Scientist: A tyrosine on a helix of LscR, our target, offers its aromatic ring to a nanobody. Here are the sequences.

Target: MQTTGSHGMNEILDQLRKEFATPCPSLSAVRERYFSHLSNDRNLLRKINAGRIDLKVSRTGGSRQGHPFVYLHDLAKYLSAIVTNRAA

Starting nanobody: QVQLQESGGGLVQAGGSLRLSCAVSGITVSTAVSYWYRQAPGKQRELVAIILPAGSTAYADSAKGRFTISRDNTKNTVYLQMDNLKPEDTAVYYCNALRGSEPYWGQGTQVTVSS

Co-folded model of the target and the binder:
């Protein structure tokens, strides 16, 4: 899917920065706000790993054993990418 | 069953105002990201405004200062107040709600701005 460019993403990113007060909230914090229908992080990670949710998740220390978190830039990209080419 | 129904479109003179409504059923709008898009004839659908679950808003450059997205959680409804309308705002306006990975779209409402 091609994005429409970065102008809407910058506005979204600015609002996310105000909302979370950190550039890299935990996966749990993101889930509670944007994926609140999913009851736990494992369910969210399963959908991400299956390609159902195109959201980049990072880990502390860069390792699979690290705690999962999401850079706000990546969350903004996800929210902006939904804008294009999605029909009911 | 999730449904979104836009209303409030119509014909208006340049410089005028319209308020679009998007009545939502089947999901709670405060848990979703809500969007307004528009599509003019022969053009791609473009983002106009977004309201995040926490209530923060963002706008496309073409809408800033003239359009305001808002939400009434008790009526489960999203609004787009459009002021100082211009002929280039002529388009079908669509609301869209995203909860997680599943977007839900309305049918659209026509806005026509005459000079």
């Amino acid at each position: 899917m091609q994005t429409t460019g970065s102008h809407g993403m910058n506005e979204i990113l600015d609002q996310l920065r105000k909302e979370f007060a950190t550039p890299c909230p935990s996966l749990s914090a993101v889930r509670e706000r944007y994926f609140s229908h999913l009851s736990n992080d494992r369910n969210l990670l399963r959908k991400i790993n299956a390609g159902r949710i195109d959201l980049k998740v990072s880990r502390t220390g860069g390792s699979r054993q690290g705690h999962p978190f999401v850079y706000l830039h990546d969350l903004a990209k996800y929210l902006s990418a939904i804008v294009t080419n999605r029909a009911a | 069953q999730v449904q979104l129904q836009e209303s409030g479109g119509g014909l208006v003179q340049a410089g005028g105002s319209l308020r679009l409504s998007c009545a939502v059923s089947g999901i709670t709008v405060s848990t979703a990201v809500s969007y307004w898009y528009r599509q003019a004839p022969g053009k791609q659908r473009e983002l106009v405004a977004i309201i995040l679950p926490a209530g923060s808003t963002a706008y496309a450059d073409s809408a800033k200062g003239r359009f305001t997205i808002s939400r009434d959680n008790t009526k489960n409804t999203v609004y787009l107040q459009m002021d100082n309308l211009k002929p280039e705002d002529t388009a079908v306006y669509y609301c869209n709600a995203l909860r997680g990975s599943e977007p839900y779209w309305g049918q659209g409402t026509q806005v026509t701005v005459s000079s």

Numbering runs sequentially along each chain, with no antibody scheme. What surrounds that ring?

Colleague: It is the target's Tyr34, met by the binder's Val33 and Pro53. The binder's CDR2 lies along the target helix bearing Glu11, Ile12, Gln15 and Glu19, while CDR3 and the framework cover Tyr78, Leu79, Ile82 and Val83. Every structure and outcome here is a computed prediction, with no laboratory measurement behind it. Each step is compared with the reference, the best design so far.

Scientist: Does tyrosine in place of the binder's Leu52, in CDR2, improve, impair or maintain binding?

Colleague: It likely impairs it. Leucine only grazes the target's Gln15, Leu16, Glu19 and Tyr34. With tyrosine the complex cannot be placed reliably, perhaps because the ring is too bulky.

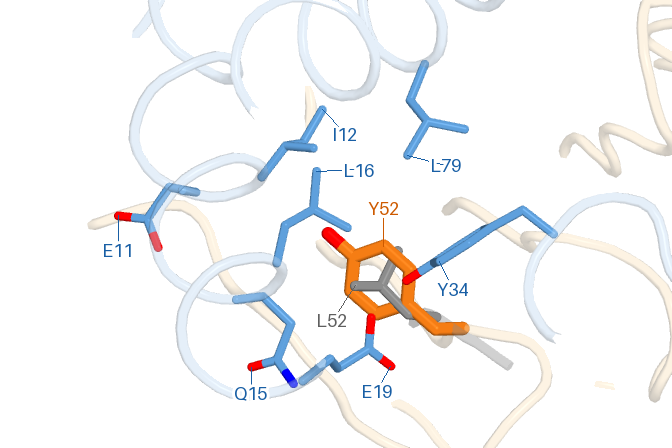
Tyrosine in place of Leu52 near the target's Gln15, Leu16, Glu19 and Tyr34, with the old side chain gray, the new one orange and target residues blue. Each close-up shows one of several predicted models, with close polar atoms joined by dashes; only those that persist from model to model count as bonds in the text.

Scientist: Is binding lower or higher with tryptophan in place of the binder's Leu98, in CDR3?

Colleague: Lower, by prediction. Leucine rests against the target's Ile82, a natural hydrophobic pairing. Tryptophan leaves the binding geometry uncertain, and its double ring may not fit.

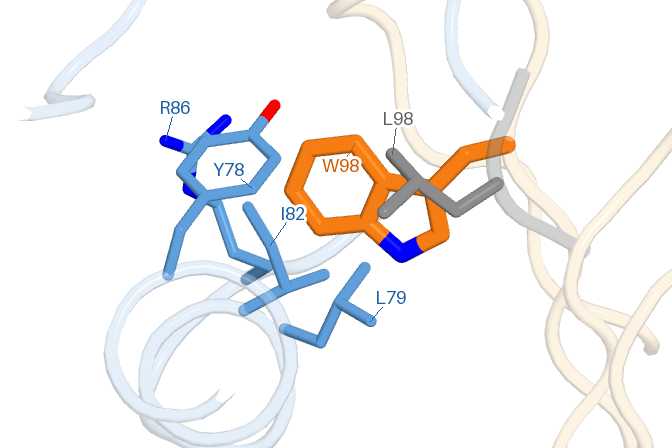
Tryptophan in place of Leu98, overlaid on the earlier pose beside the target's Tyr78, Leu79 and Ile82.

Scientist: Would alanine in place of Thr57, in CDR2, hurt the binder's grip?

Colleague: No, it is predicted to improve it. Threonine brushes the target's Gln15, and alanine brushes Gln15 and Glu11. The binder's Ala58 gains the target's Ile12, although its Leu47 and Pro103 lose the target's Val83 and Arg86. A smaller side chain may let CDR2 settle better. This becomes the reference.

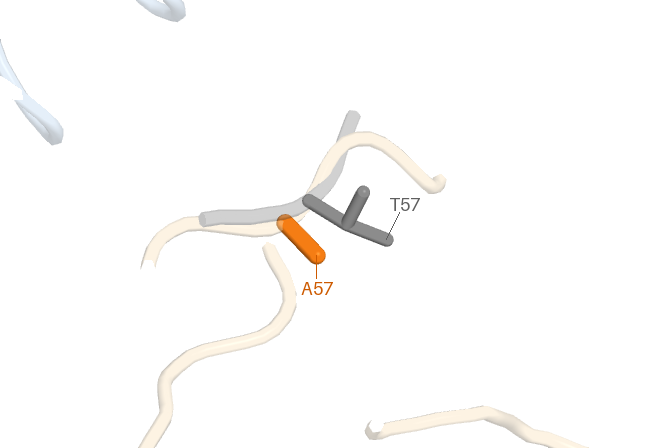
Alanine in place of Thr57, with no target residue near enough to draw.

Scientist: Does isoleucine in place of the binder's Leu52 leave binding unchanged?

Colleague: No, predicted binding drops sharply. Leucine's light contacts now include the target's Leu79, but isoleucine yields no dependable complex. The two are the same size, so branching nearer the backbone may be the trouble.

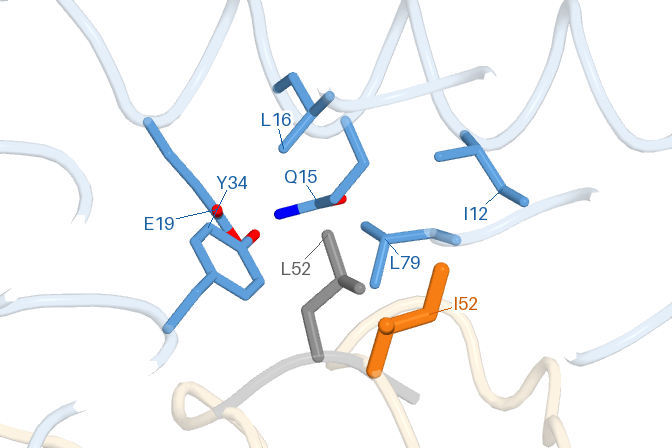
Isoleucine in place of Leu52, near the target's Gln15, Leu16, Glu19 and Leu79.

Scientist: What is your estimate for leucine in place of the binder's Ala57?

Colleague: It likely impairs binding severely. Alanine's faint contact with the target's Glu11 and Gln15 gives way to an unresolved arrangement. With alanine also beating threonine, this position seems to favor a small residue.

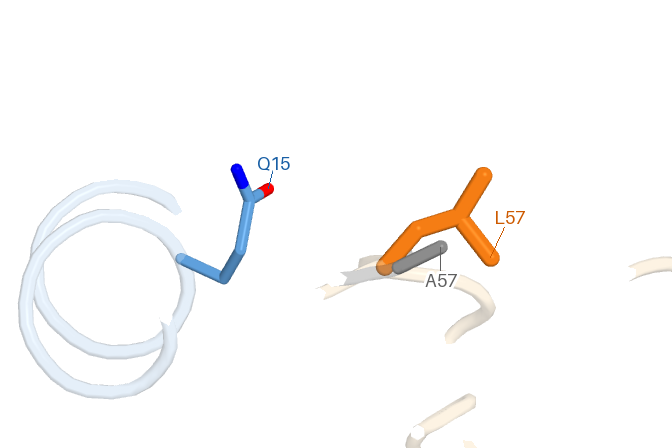
Leucine in place of Ala57, overlaid on the earlier pose near the target's Gln15.

Scientist: Is binding lower or higher with valine in place of the binder's Leu98?

Colleague: Much lower, as modelled. In the reference, leucine lies against the target's Tyr78 and Ile82, whereas the valine variant finds no convincing fit. Larger and smaller residues both lose, suggesting that leucine's length and shape matter.

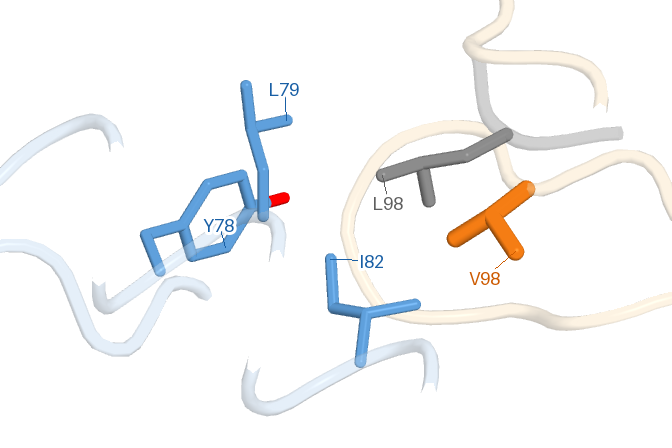
Valine in place of Leu98, beside the target's Tyr78, Leu79 and Ile82.

Scientist: Would threonine in place of Ile50, in CDR2, hurt the binder's grip?

Colleague: Yes, it is expected to weaken it greatly. Isoleucine meets the target's Ile12, and with threonine the docking becomes doubtful. A shorter side chain bearing a hydroxyl probably covers that hydrophobic spot poorly.

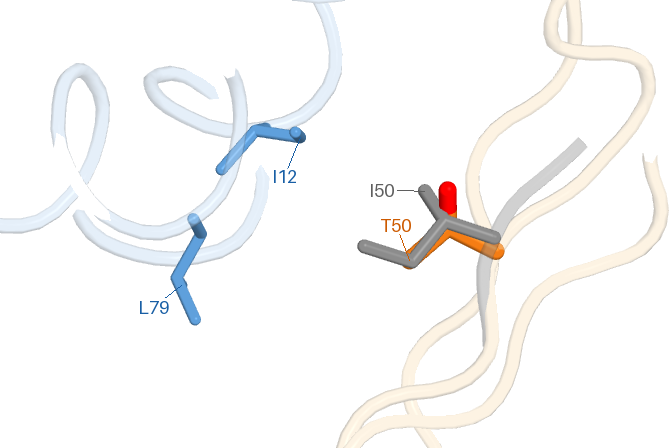
Threonine in place of Ile50, near the target's Ile12 and Leu79.

Scientist: Does arginine in place of the binder's Ala58, in CDR2, leave binding unchanged?

Colleague: No, computed binding falls steeply. Alanine sits snugly against the target's Glu11 and Ile12. Arginine could in principle pair with the glutamate, but no trustworthy complex emerges, so space may matter more than charge here.

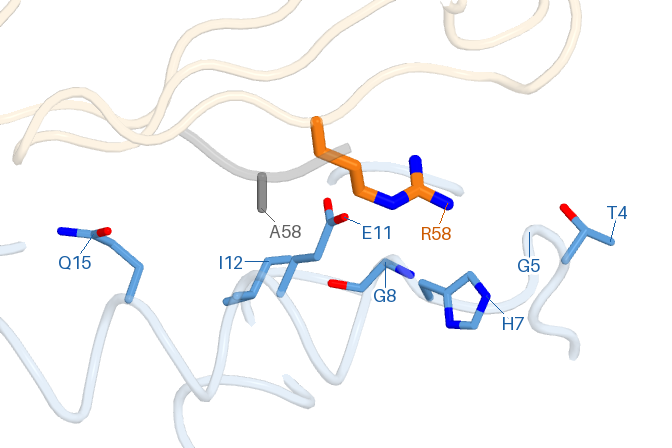
Arginine in place of Ala58, near the target's His7, Gly8, Glu11 and Ile12.

Scientist: How would you rate threonine in place of the binder's Ser101, in CDR3?

Colleague: It likely impairs binding. Both residues touch the target's Ile53. The binder's Arg45 and Leu47 gain the target's Arg86 and Gly8, but its Ser56 loses the target's Gln15, and its Asp61 approaches the target's Glu11. Repulsion between those two acids may contribute.

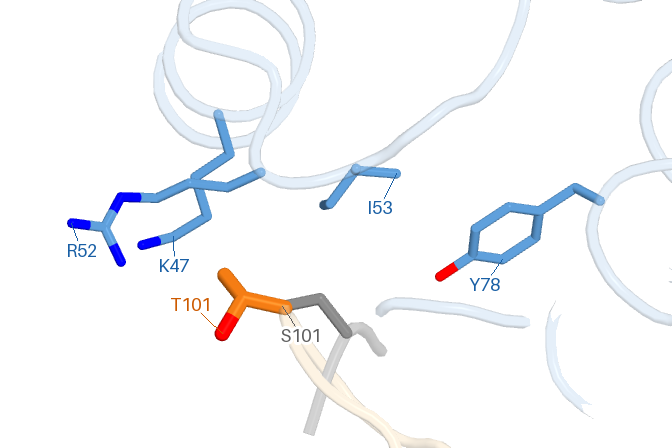
Threonine in place of Ser101, near the target's Arg52, Ile53 and Tyr78.

Scientist: Is binding lower or higher with glutamate in place of the binder's Val33, in CDR1?

Colleague: Far lower, in the prediction. Valine leans on the target's Tyr34, while glutamate leaves the binder without a clear placement. Burying a charge against that ring is probably costly.

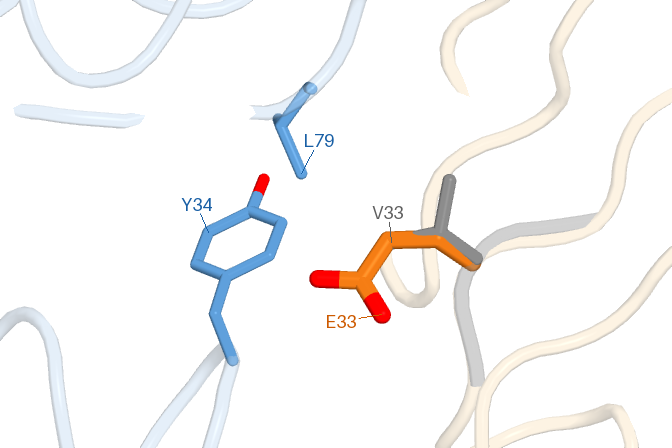
Glutamate in place of Val33, overlaid on the earlier pose beside the target's Tyr34 and Leu79.

Scientist: Would aspartate in place of Leu52 hurt the binder's grip?

Colleague: Yes, a large loss is predicted. Leucine's light touches, including the target's Leu16 and Leu79, give way to an unreliable complex. Aspartate would bring negative charge near those leucines and the target's Glu19, plausibly a poor match for all three.

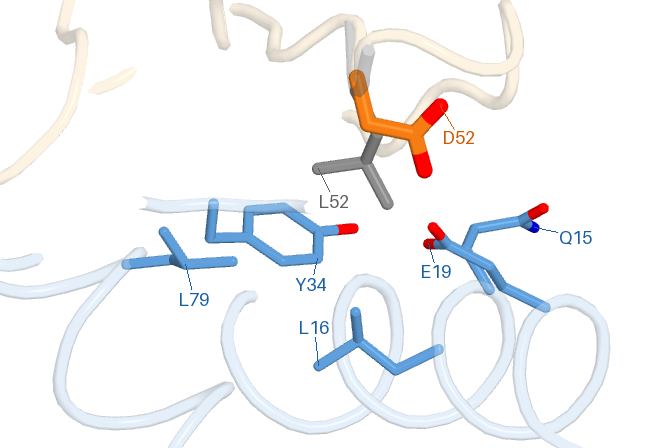
Aspartate in place of Leu52, overlaid on the earlier pose near the target's Leu16, Glu19 and Leu79.

Scientist: Does isoleucine in place of the binder's Pro53, in CDR2, leave binding unchanged?

Colleague: No, predicted binding rises greatly. Proline contacts only the target's Tyr34, while isoleucine reaches both Tyr34 and Arg33. The binder's Leu52 also settles onto the target's Leu16. More hydrophobic surface and a freer backbone may both help. This is the new reference.

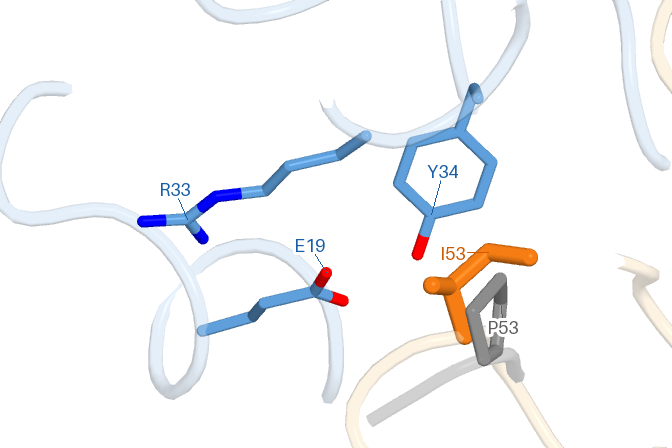
Isoleucine in place of Pro53, beside the target's Glu19, Arg33 and Tyr34.

Scientist: What do you expect from leucine in place of the binder's Ala54, in CDR2?

Colleague: It likely improves binding. Alanine touches the target's Glu19. Leucine keeps that contact, adds the target's Arg33, and hydrogen-bonds to Glu19 through its backbone. The binder's Leu52 and Arg45 also gain the target's Glu19 and Ala87. Charged side chains have nonpolar stems, which leucine probably covers. The replacement joins the reference.

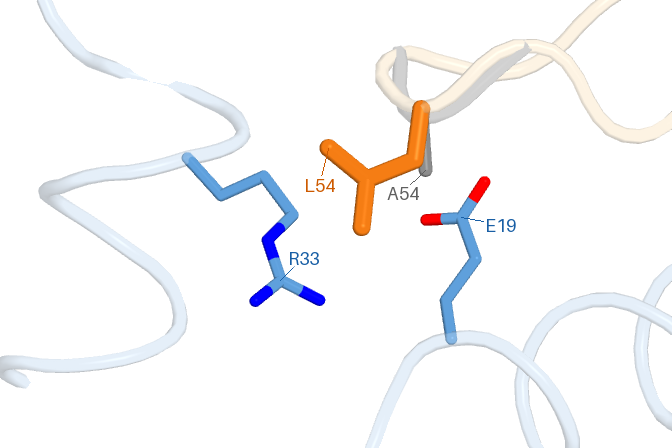
Leucine in place of Ala54, beside the target's Glu19 and Arg33.

Scientist: Is binding lower or higher with histidine in place of the binder's Leu52?

Colleague: It is predicted to be much lower. Leucine now nestles against the target's Gln15, Leu16 and Glu19, and histidine produces no credible arrangement. Given the other replacements here, the spot seems to need both leucine's shape and its nonpolar character.

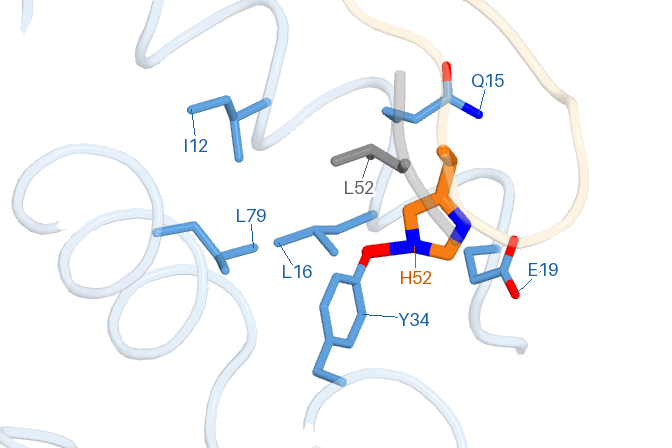
Histidine in place of Leu52, near the target's Gln15, Leu16 and Glu19.

Scientist: Would isoleucine in place of Ser101 hurt the binder's grip?

Colleague: Yes, modelled binding weakens. Isoleucine keeps serine's contact with the target's Ile53 and adds its Lys47. The binder's Leu98 and Pro103 gain the target's Tyr78 and Ile82, while its Arg45 loses the target's Ala87. These mostly added contacts do not explain the decline.

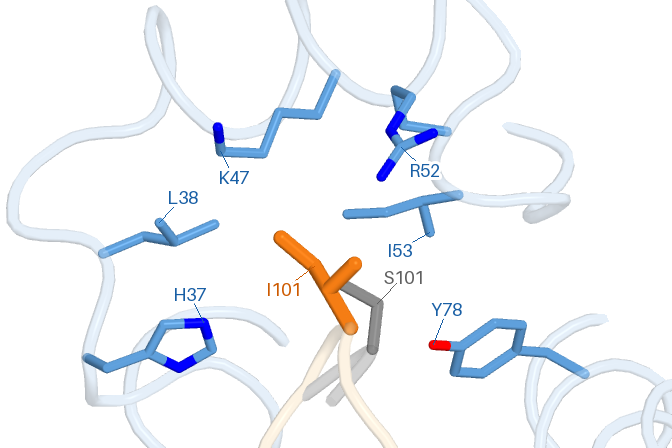
Isoleucine in place of Ser101, near the target's Lys47, Ile53 and Tyr78.

Scientist: Does glycine in place of the binder's Ser101 leave binding unchanged?

Colleague: No, predicted binding goes down. Contact with the target's Ile53 is traded for a backbone hydrogen bond to its Tyr78. The binder's Val33 and Tyr35 gain the target's Leu79, and its Leu98 gains Tyr78. However, its Tyr35 and Leu47 stop packing against the target's Val83, and its Leu52 leaves Gln15. Serine may seat the interface better than either larger or smaller residues.

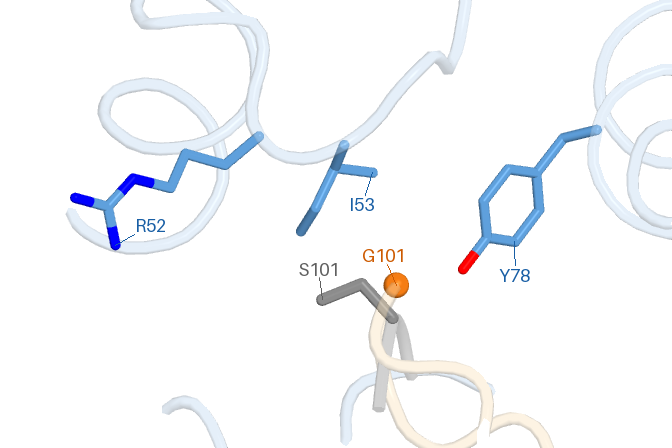
Glycine in place of Ser101, near the target's Arg52, Ile53 and Tyr78.

Scientist: Which design comes out best overall?

Colleague: The one carrying Ile53, Leu54 and Ala57, all in CDR2. Its interface is confidently modelled, and it is predicted to bind far better than the start.

Final nanobody: QVQLQESGGGLVQAGGSLRLSCAVSGITVSTAVSYWYRQAPGKQRELVAIILILGSAAYADSAKGRFTISRDNTKNTVYLQMDNLKPEDTAVYYCNALRGSEPYWGQGTQVTVSS

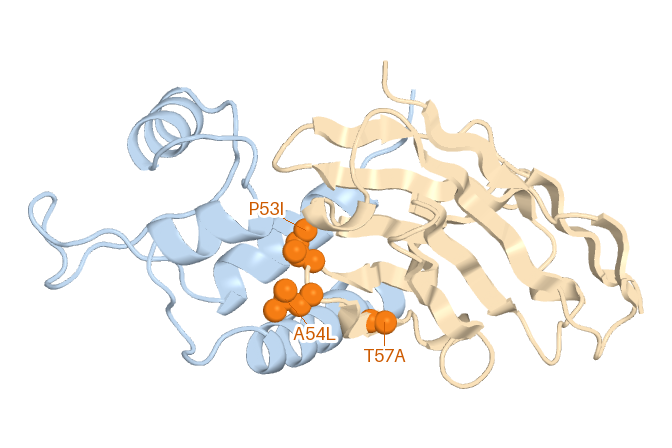
The final complex, with the target pale blue, the binder pale orange and the side chains that differ from the start as orange spheres.

Scientist: So what does this target want from a binder?

Colleague: The predictions favor closely fitted nonpolar side chains. The binder's Val33 and Ile53 cover the target's Tyr34, and its Ile53 and Leu54 reach the target's Arg33. Its Ile50 meets the target's Ile12, its Leu52 lies along Gln15, Leu16 and Glu19, and its Leu98 meets Ile82. Alanine is preferred at binder positions 57 and 58, and serine at 101.

Polar contacts complete the modelled interface, though no step replaces these residues. The binder's Tyr35 and Tyr37 hydrogen-bond to the target's backbone at Leu79 and Val83, its Gly100 bonds to the target's Tyr34 and Tyr78, and its Lys64 forms a salt bridge with the target's Glu11.

The predictions argue against charge at binder positions 33 and 52, a short polar residue at 50, bulk at 57 and 58, and rings or branching near the backbone at 52 and 98.